# Substitutions in a nanobody designed against a BrnT family toxin

The target is a bacterial toxin of the BrnT family. Its binding site has two main parts. One is a sheet surface made up of the strand from L33 to E36 and nearby residues such as Y48. The other is a charged helix bearing K85, E86, T88, R89, D92 and A93.

All structures and binding effects described here were computed, not measured.

Target sequence: MFEWDSKKADSNEAKHGVSFEEASRAFFDPGGLDGEDLAHSLKEERRYRLAQSVAGNLLVIVYTIRSRGHEKTIRLISARPANHKEKTRYQDAED

Starting nanobody, 121 residues: QVQLQESGGGLVQAGGSLRLSCAASGRTDNISIMGWYRQAPGKERELVATITRGGSTNYADSVRGRFTIARDNAKNTVYLQMNSLNPEDTAVYYCNAKDDDPDLPFSLVYWGQGTQVTVSS

Residues are numbered sequentially along each chain, not by an antibody scheme. The starting nanobody bound in the model mostly through CDR3, with residues 106 to 109 lying along the target's strand and residues 99 to 104 facing its helix. R27 of CDR1 also reached the helix. Every substitution was made in the nanobody, on the best design so far.

## Round 1: D103R + Y110F

D103R + Y110F, both in CDR3, came out ahead in the prediction. D103 had formed a salt bridge with target K85. The longer arginine lay along target K85 and R89, hydrogen-bonded to T88 and paired with D92, which may have outweighed the positive charge nearby. Losing its hydroxyl, residue 110 traded a hydrogen bond with target R89 for nonpolar contact with target L33. Both substitutions were kept.

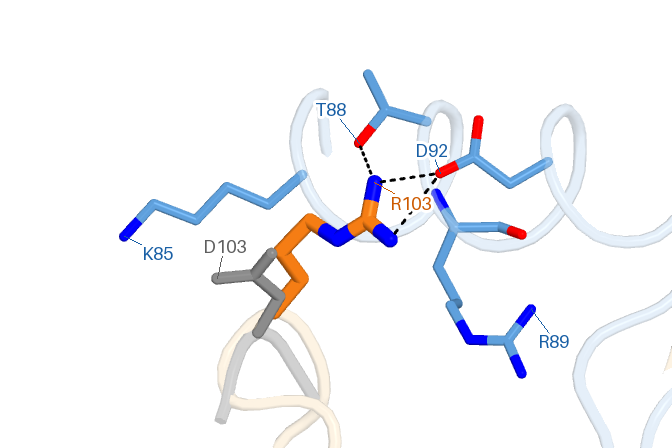
D103R near target K85, T88, R89 and D92, with the old side chain gray, the new one orange and target residues blue. These views use one predicted model apiece and draw its polar contacts as dashes; the text goes by what most predictions agree on, which may be fewer bonds.

## Round 2: R103K + S107Y

R103K + S107Y left predicted affinity about the same. Lysine still rested on the target helix but lost the bonds to T88 and D92. Y107 kept the backbone hydrogen bond with target E36 and added contact with L38. Either both changes mattered little or they cancelled, and neither was adopted.

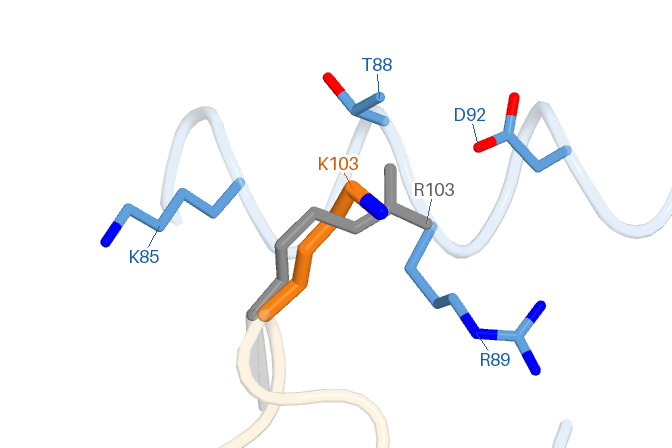
R103K with target K85, T88, R89 and D92.

## Round 3: R27P + F106L

R27P + F106L was predicted to weaken binding greatly, and the complex could not be modelled reliably. Proline could not replace the salt bridge from R27 to target D92. F106 had rested against target G35 and Y48, where a flat ring may fit better than branched leucine. The pair was dropped.

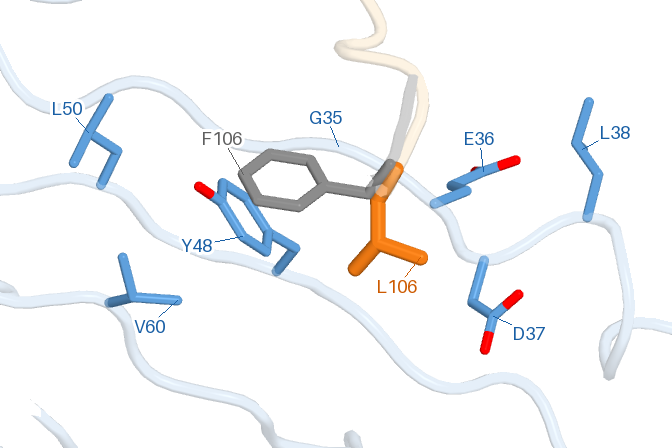
F106L among target G35, E36, L38 and Y48.

## Round 4: R27I + L104Y

Predicted affinity decreased sharply with R27I + L104Y, which gave no dependable binding geometry and was discarded. Isoleucine removed the charge that paired with target D92. L104 had nestled against target E86 and R89, a spot that may be too tight for tyrosine.

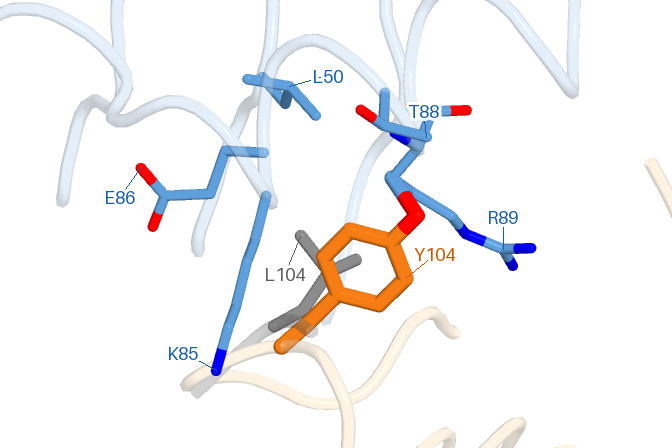
L104Y beside target K85, E86 and R89.

## Round 5: P105L + F110R

P105L + F110R was computed to be strongly unfavorable and was rejected. Like proline, L105 only grazed the target, but the exchange may have loosened CDR3. R110 lost the contact with target L33 and found no lasting partner, perhaps because target R89 repels another positive charge.

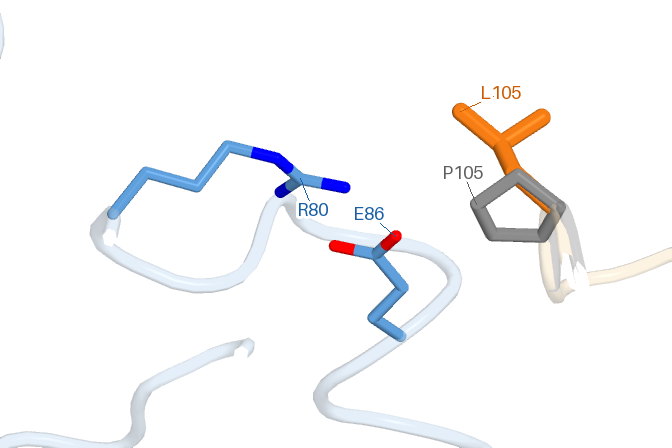
P105L near target R80 and E86.

## Round 6: F106R + V109M

F106R + V109M fell far behind in the prediction, with no trustworthy model of the complex. Arginine put a charge where a ring had covered target G35 and Y48. Methionine lengthened a side chain that had sat close against target G35 and E36. Either could have disturbed the fit along the strand, and neither was kept.

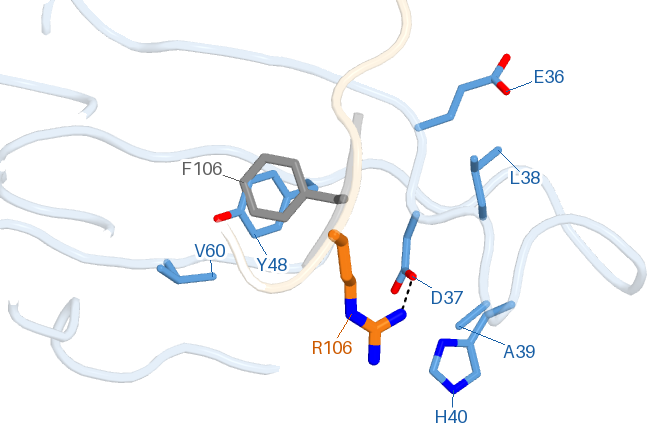
F106R near target E36, L38 and Y48.

## Round 7: R27A + R103Q + F106G

R27A + R103Q + F106G was expected to hurt badly, and the nanobody's placement became uncertain. The substitutions removed both arginines that paired with target D92, as well as the ring on target G35 and Y48. With so much gone at once, no single cause stood out. The set was dropped.

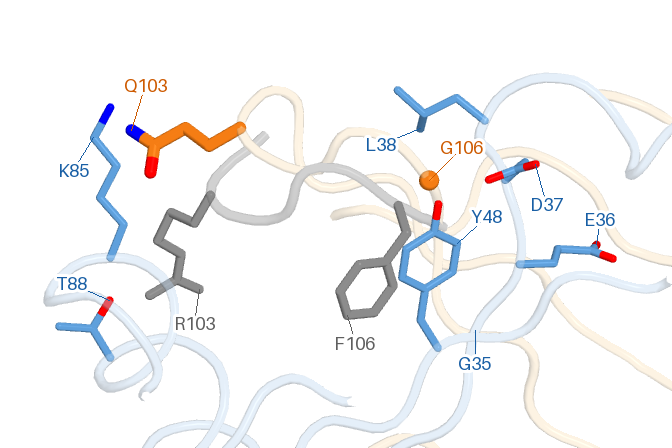
R103Q + F106G laid onto the earlier design's pose, with target G35, Y48, K85 and T88.

## Round 8: N30S + S107R

N30S + S107R was predicted to strengthen binding. Residue 30, in CDR1, had no steady contact before or after. R107 kept the backbone hydrogen bond with target E36 and laid its side chain against that acidic residue, while nanobody P105 settled against target E86. Charge complementarity is a plausible explanation, though the arginine was not tested alone. Both substitutions were carried forward.

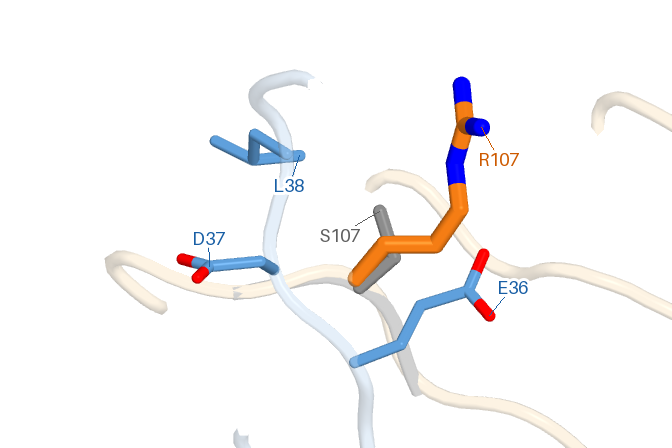
S107R beside target E36, D37 and L38.

## Round 9: D99Y + R103Y + R107T

With D99Y + R103Y + R107T, predicted affinity decreased steeply. Y99 lost the salt bridge to target R89. Y103 still lay on the helix but without the bonds to target T88 and D92, and T107 retained only its backbone bond to target E36. Ring contacts apparently could not stand in for charge pairs, and the variant was discarded.

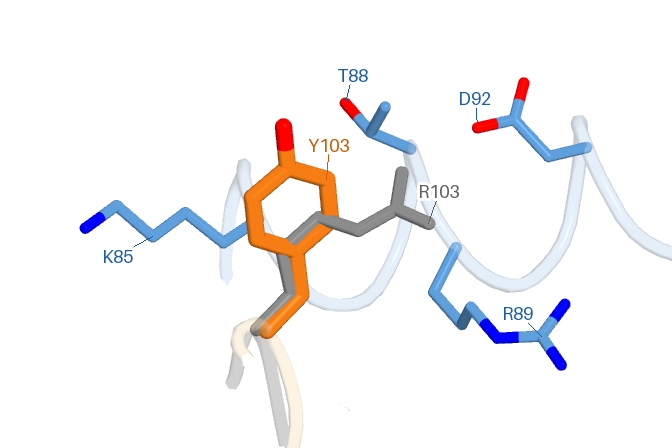
R103Y with target K85, T88, R89 and D92.

## Round 10: D100Q + R103F + F110Y

D100Q + R103F + F110Y came out far behind in the prediction and was set aside. Residue 100 only brushed target L38 in either form. F103 touched just target K85, giving up T88, R89 and D92, and Y110 left target L33 without regaining its hydrogen bond to R89. A new salt bridge from R107 to target E36 did not compensate.

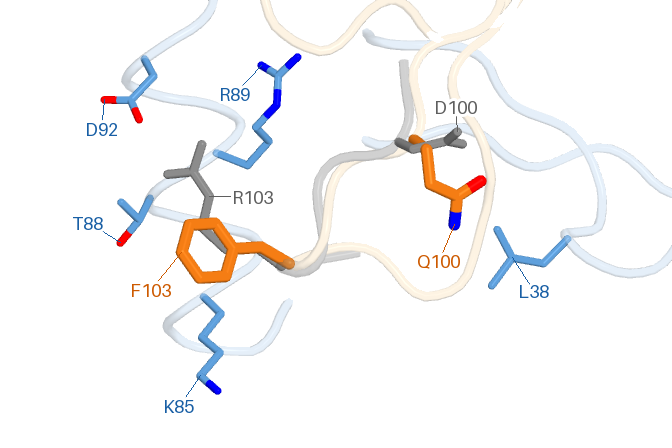
R103F + D100Q with target L38, K85, T88, R89 and D92.

## Round 11: D99W + F106M

D99W + F106M was computed to be unfavorable and was not kept. Methionine preserved the contacts with target G35 and Y48, whereas tryptophan lost the salt bridge to target R89. Nanobody R103, L108 and F110 also shed contacts, suggesting that D99 helps hold the loop in position.

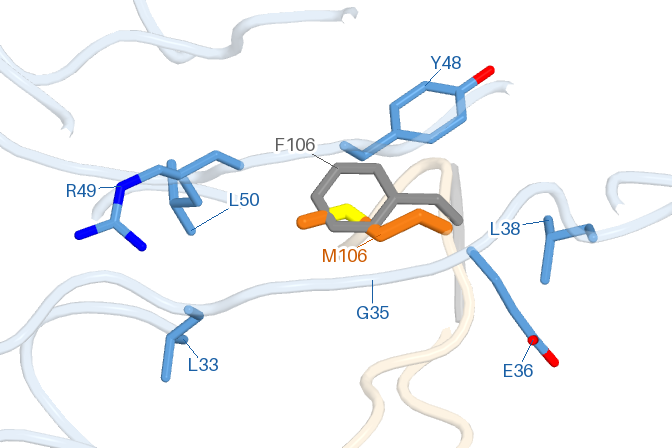
F106M among target L33, G35, Y48 and L50.

## Round 12: D100N + L108Q

D100N + L108Q was predicted to weaken binding substantially. N100 stayed at the fringe of the site. L108 had touched target L33 and R89; glutamine kept the first contact and hydrogen-bonded to R89. However, R103 lost its bond to target T88 and L104 left target E86. Burying a polar group or removing the charge at 100 may have shifted the loop. The pair was rejected.

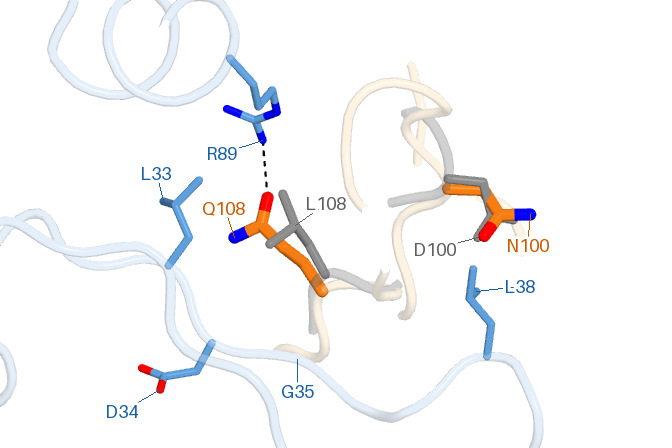
L108Q + D100N with target L33, L38 and R89.

## Round 13: D99P + D101E

D99P + D101E was expected to hurt severely and yielded no reliable complex. Both aspartates had formed salt bridges with target R89. Proline removed one charge and constrained the backbone, while glutamate kept the other on a longer side chain that may have fitted less well. Neither was adopted.

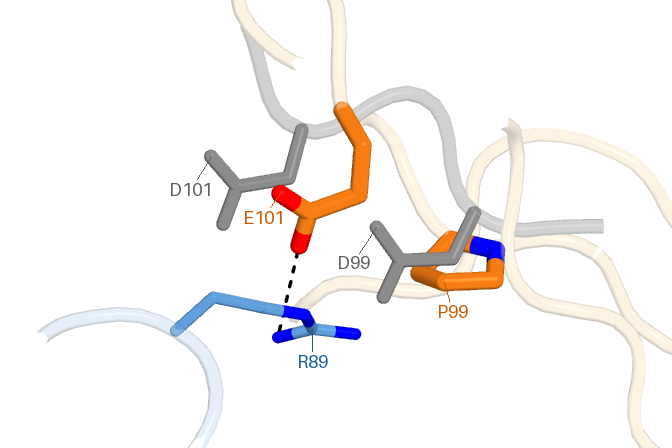
D101E + D99P around target R89.

## Round 14: D29F + I33E + S56D

Predicted affinity increased with D29F + I33E in CDR1 together with S56D in CDR2. None of these positions steadily touched the target before or after, so direct contacts do not explain the result. Elsewhere, R27 gained a backbone hydrogen bond to target R89 and R107 a salt bridge with target E36, perhaps through altered loop shapes. All three were carried forward.

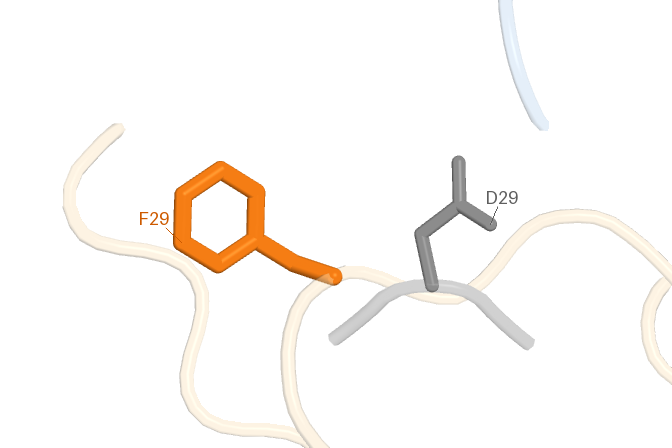
D29F, with no target residue close enough to be drawn.

## Round 15: D99L + P105I + L108R

D99L + P105I + L108R was computed to be highly unfavorable, leaving the binding geometry unresolved. The set removed an acidic partner of target R89, placed a positive charge where leucine had touched that same arginine, and replaced the proline resting on target E86. Any of these could have unsettled CDR3, and all were dropped.

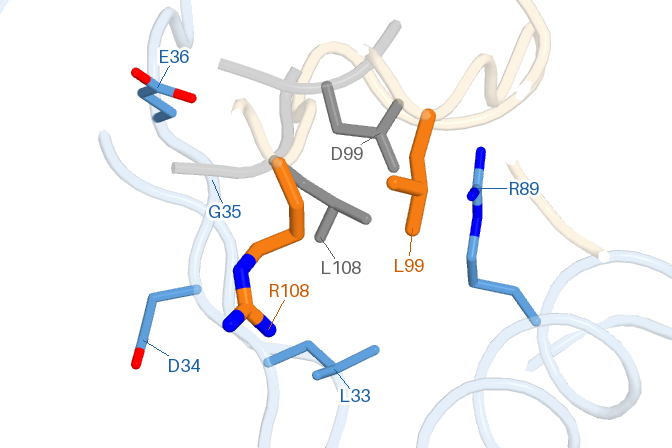
L108R + D99L with target L33, G35 and R89.

## Round 16: R103D + R107N + F110Y

R103D + R107N + F110Y landed far behind in the prediction and was discarded. Restoring the starting residues returned the hydrogen bond from Y110 to target R89, but D103 merely touched target K85 and lost the links to T88 and D92. N107 gave up the salt bridge with target E36. The result is consistent with positive charges suiting 103 and 107.

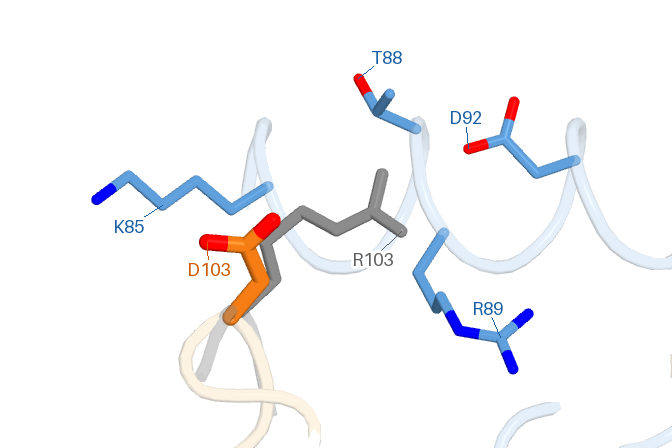
R103D with target K85, T88, R89 and D92.

## Round 17: V109Y + F110E

V109Y + F110E was predicted to weaken binding and was not adopted. Y109 kept the backbone bond to target D34 and widened its contact with the strand, but R107 lost its salt bridge to target E36, possibly through crowding. F110 by now only skimmed target L33 and R89, and glutamate found no steady partner despite the nearby arginine.

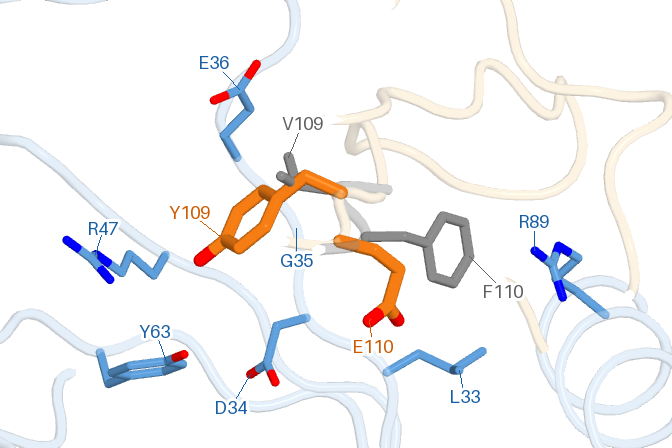
V109Y + F110E with target L33, D34, E36 and R89.

## The final design

The best design overall was that of round 14, carrying D29F + N30S + I33E + S56D + D103R + S107R + Y110F. It came out far ahead of the start in the prediction, with a confidently modelled interface.

Final sequence: QVQLQESGGGLVQAGGSLRLSCAASGRTFSISEMGWYRQAPGKERELVATITRGGDTNYADSVRGRFTIARDNAKNTVYLQMNSLNPEDTAVYYCNAKDDDPRLPFRLVFWGQGTQVTVSS

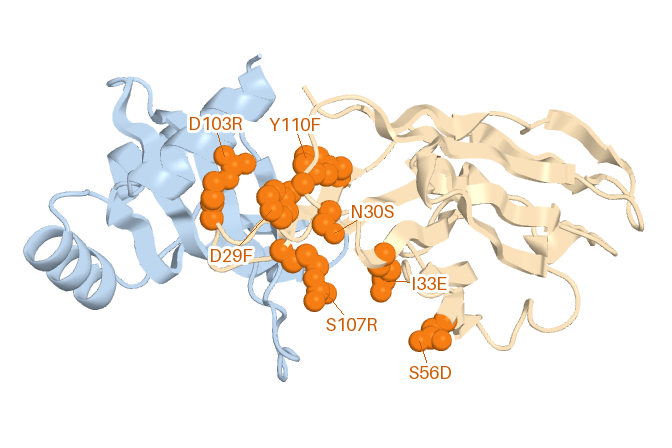
The final complex, with the target pale blue, the nanobody pale orange and side chains that differ from the start as orange spheres.

## What this target wants from a binder

Because substitutions were always combined, preferences at single positions are inferences. Along the helix, the predictions favor matched charges: aspartates at nanobody positions 99 and 101 for target R89, and arginines at 27 and 103 for target D92. Lysine may also serve at 103.

Along the strand, they favor backbone hydrogen bonds from nanobody 107 and 109 to target E36 and D34, with K98 and R107 pairing with E36. Nonpolar side chains complete the fit: F106 on target G35 and Y48, L104 and L108 against the long side chain of target R89, and a compact V109.

The predictions argue against replacing D99 or R27 with uncharged residues, putting aromatic or acidic side chains at 103, making 108 polar, or charging 110. Variants that changed F106, or the lightly engaged D100 and P105, also fell behind. Positions outside the interface remain worth exploring, since changes there improved predicted binding without touching the target.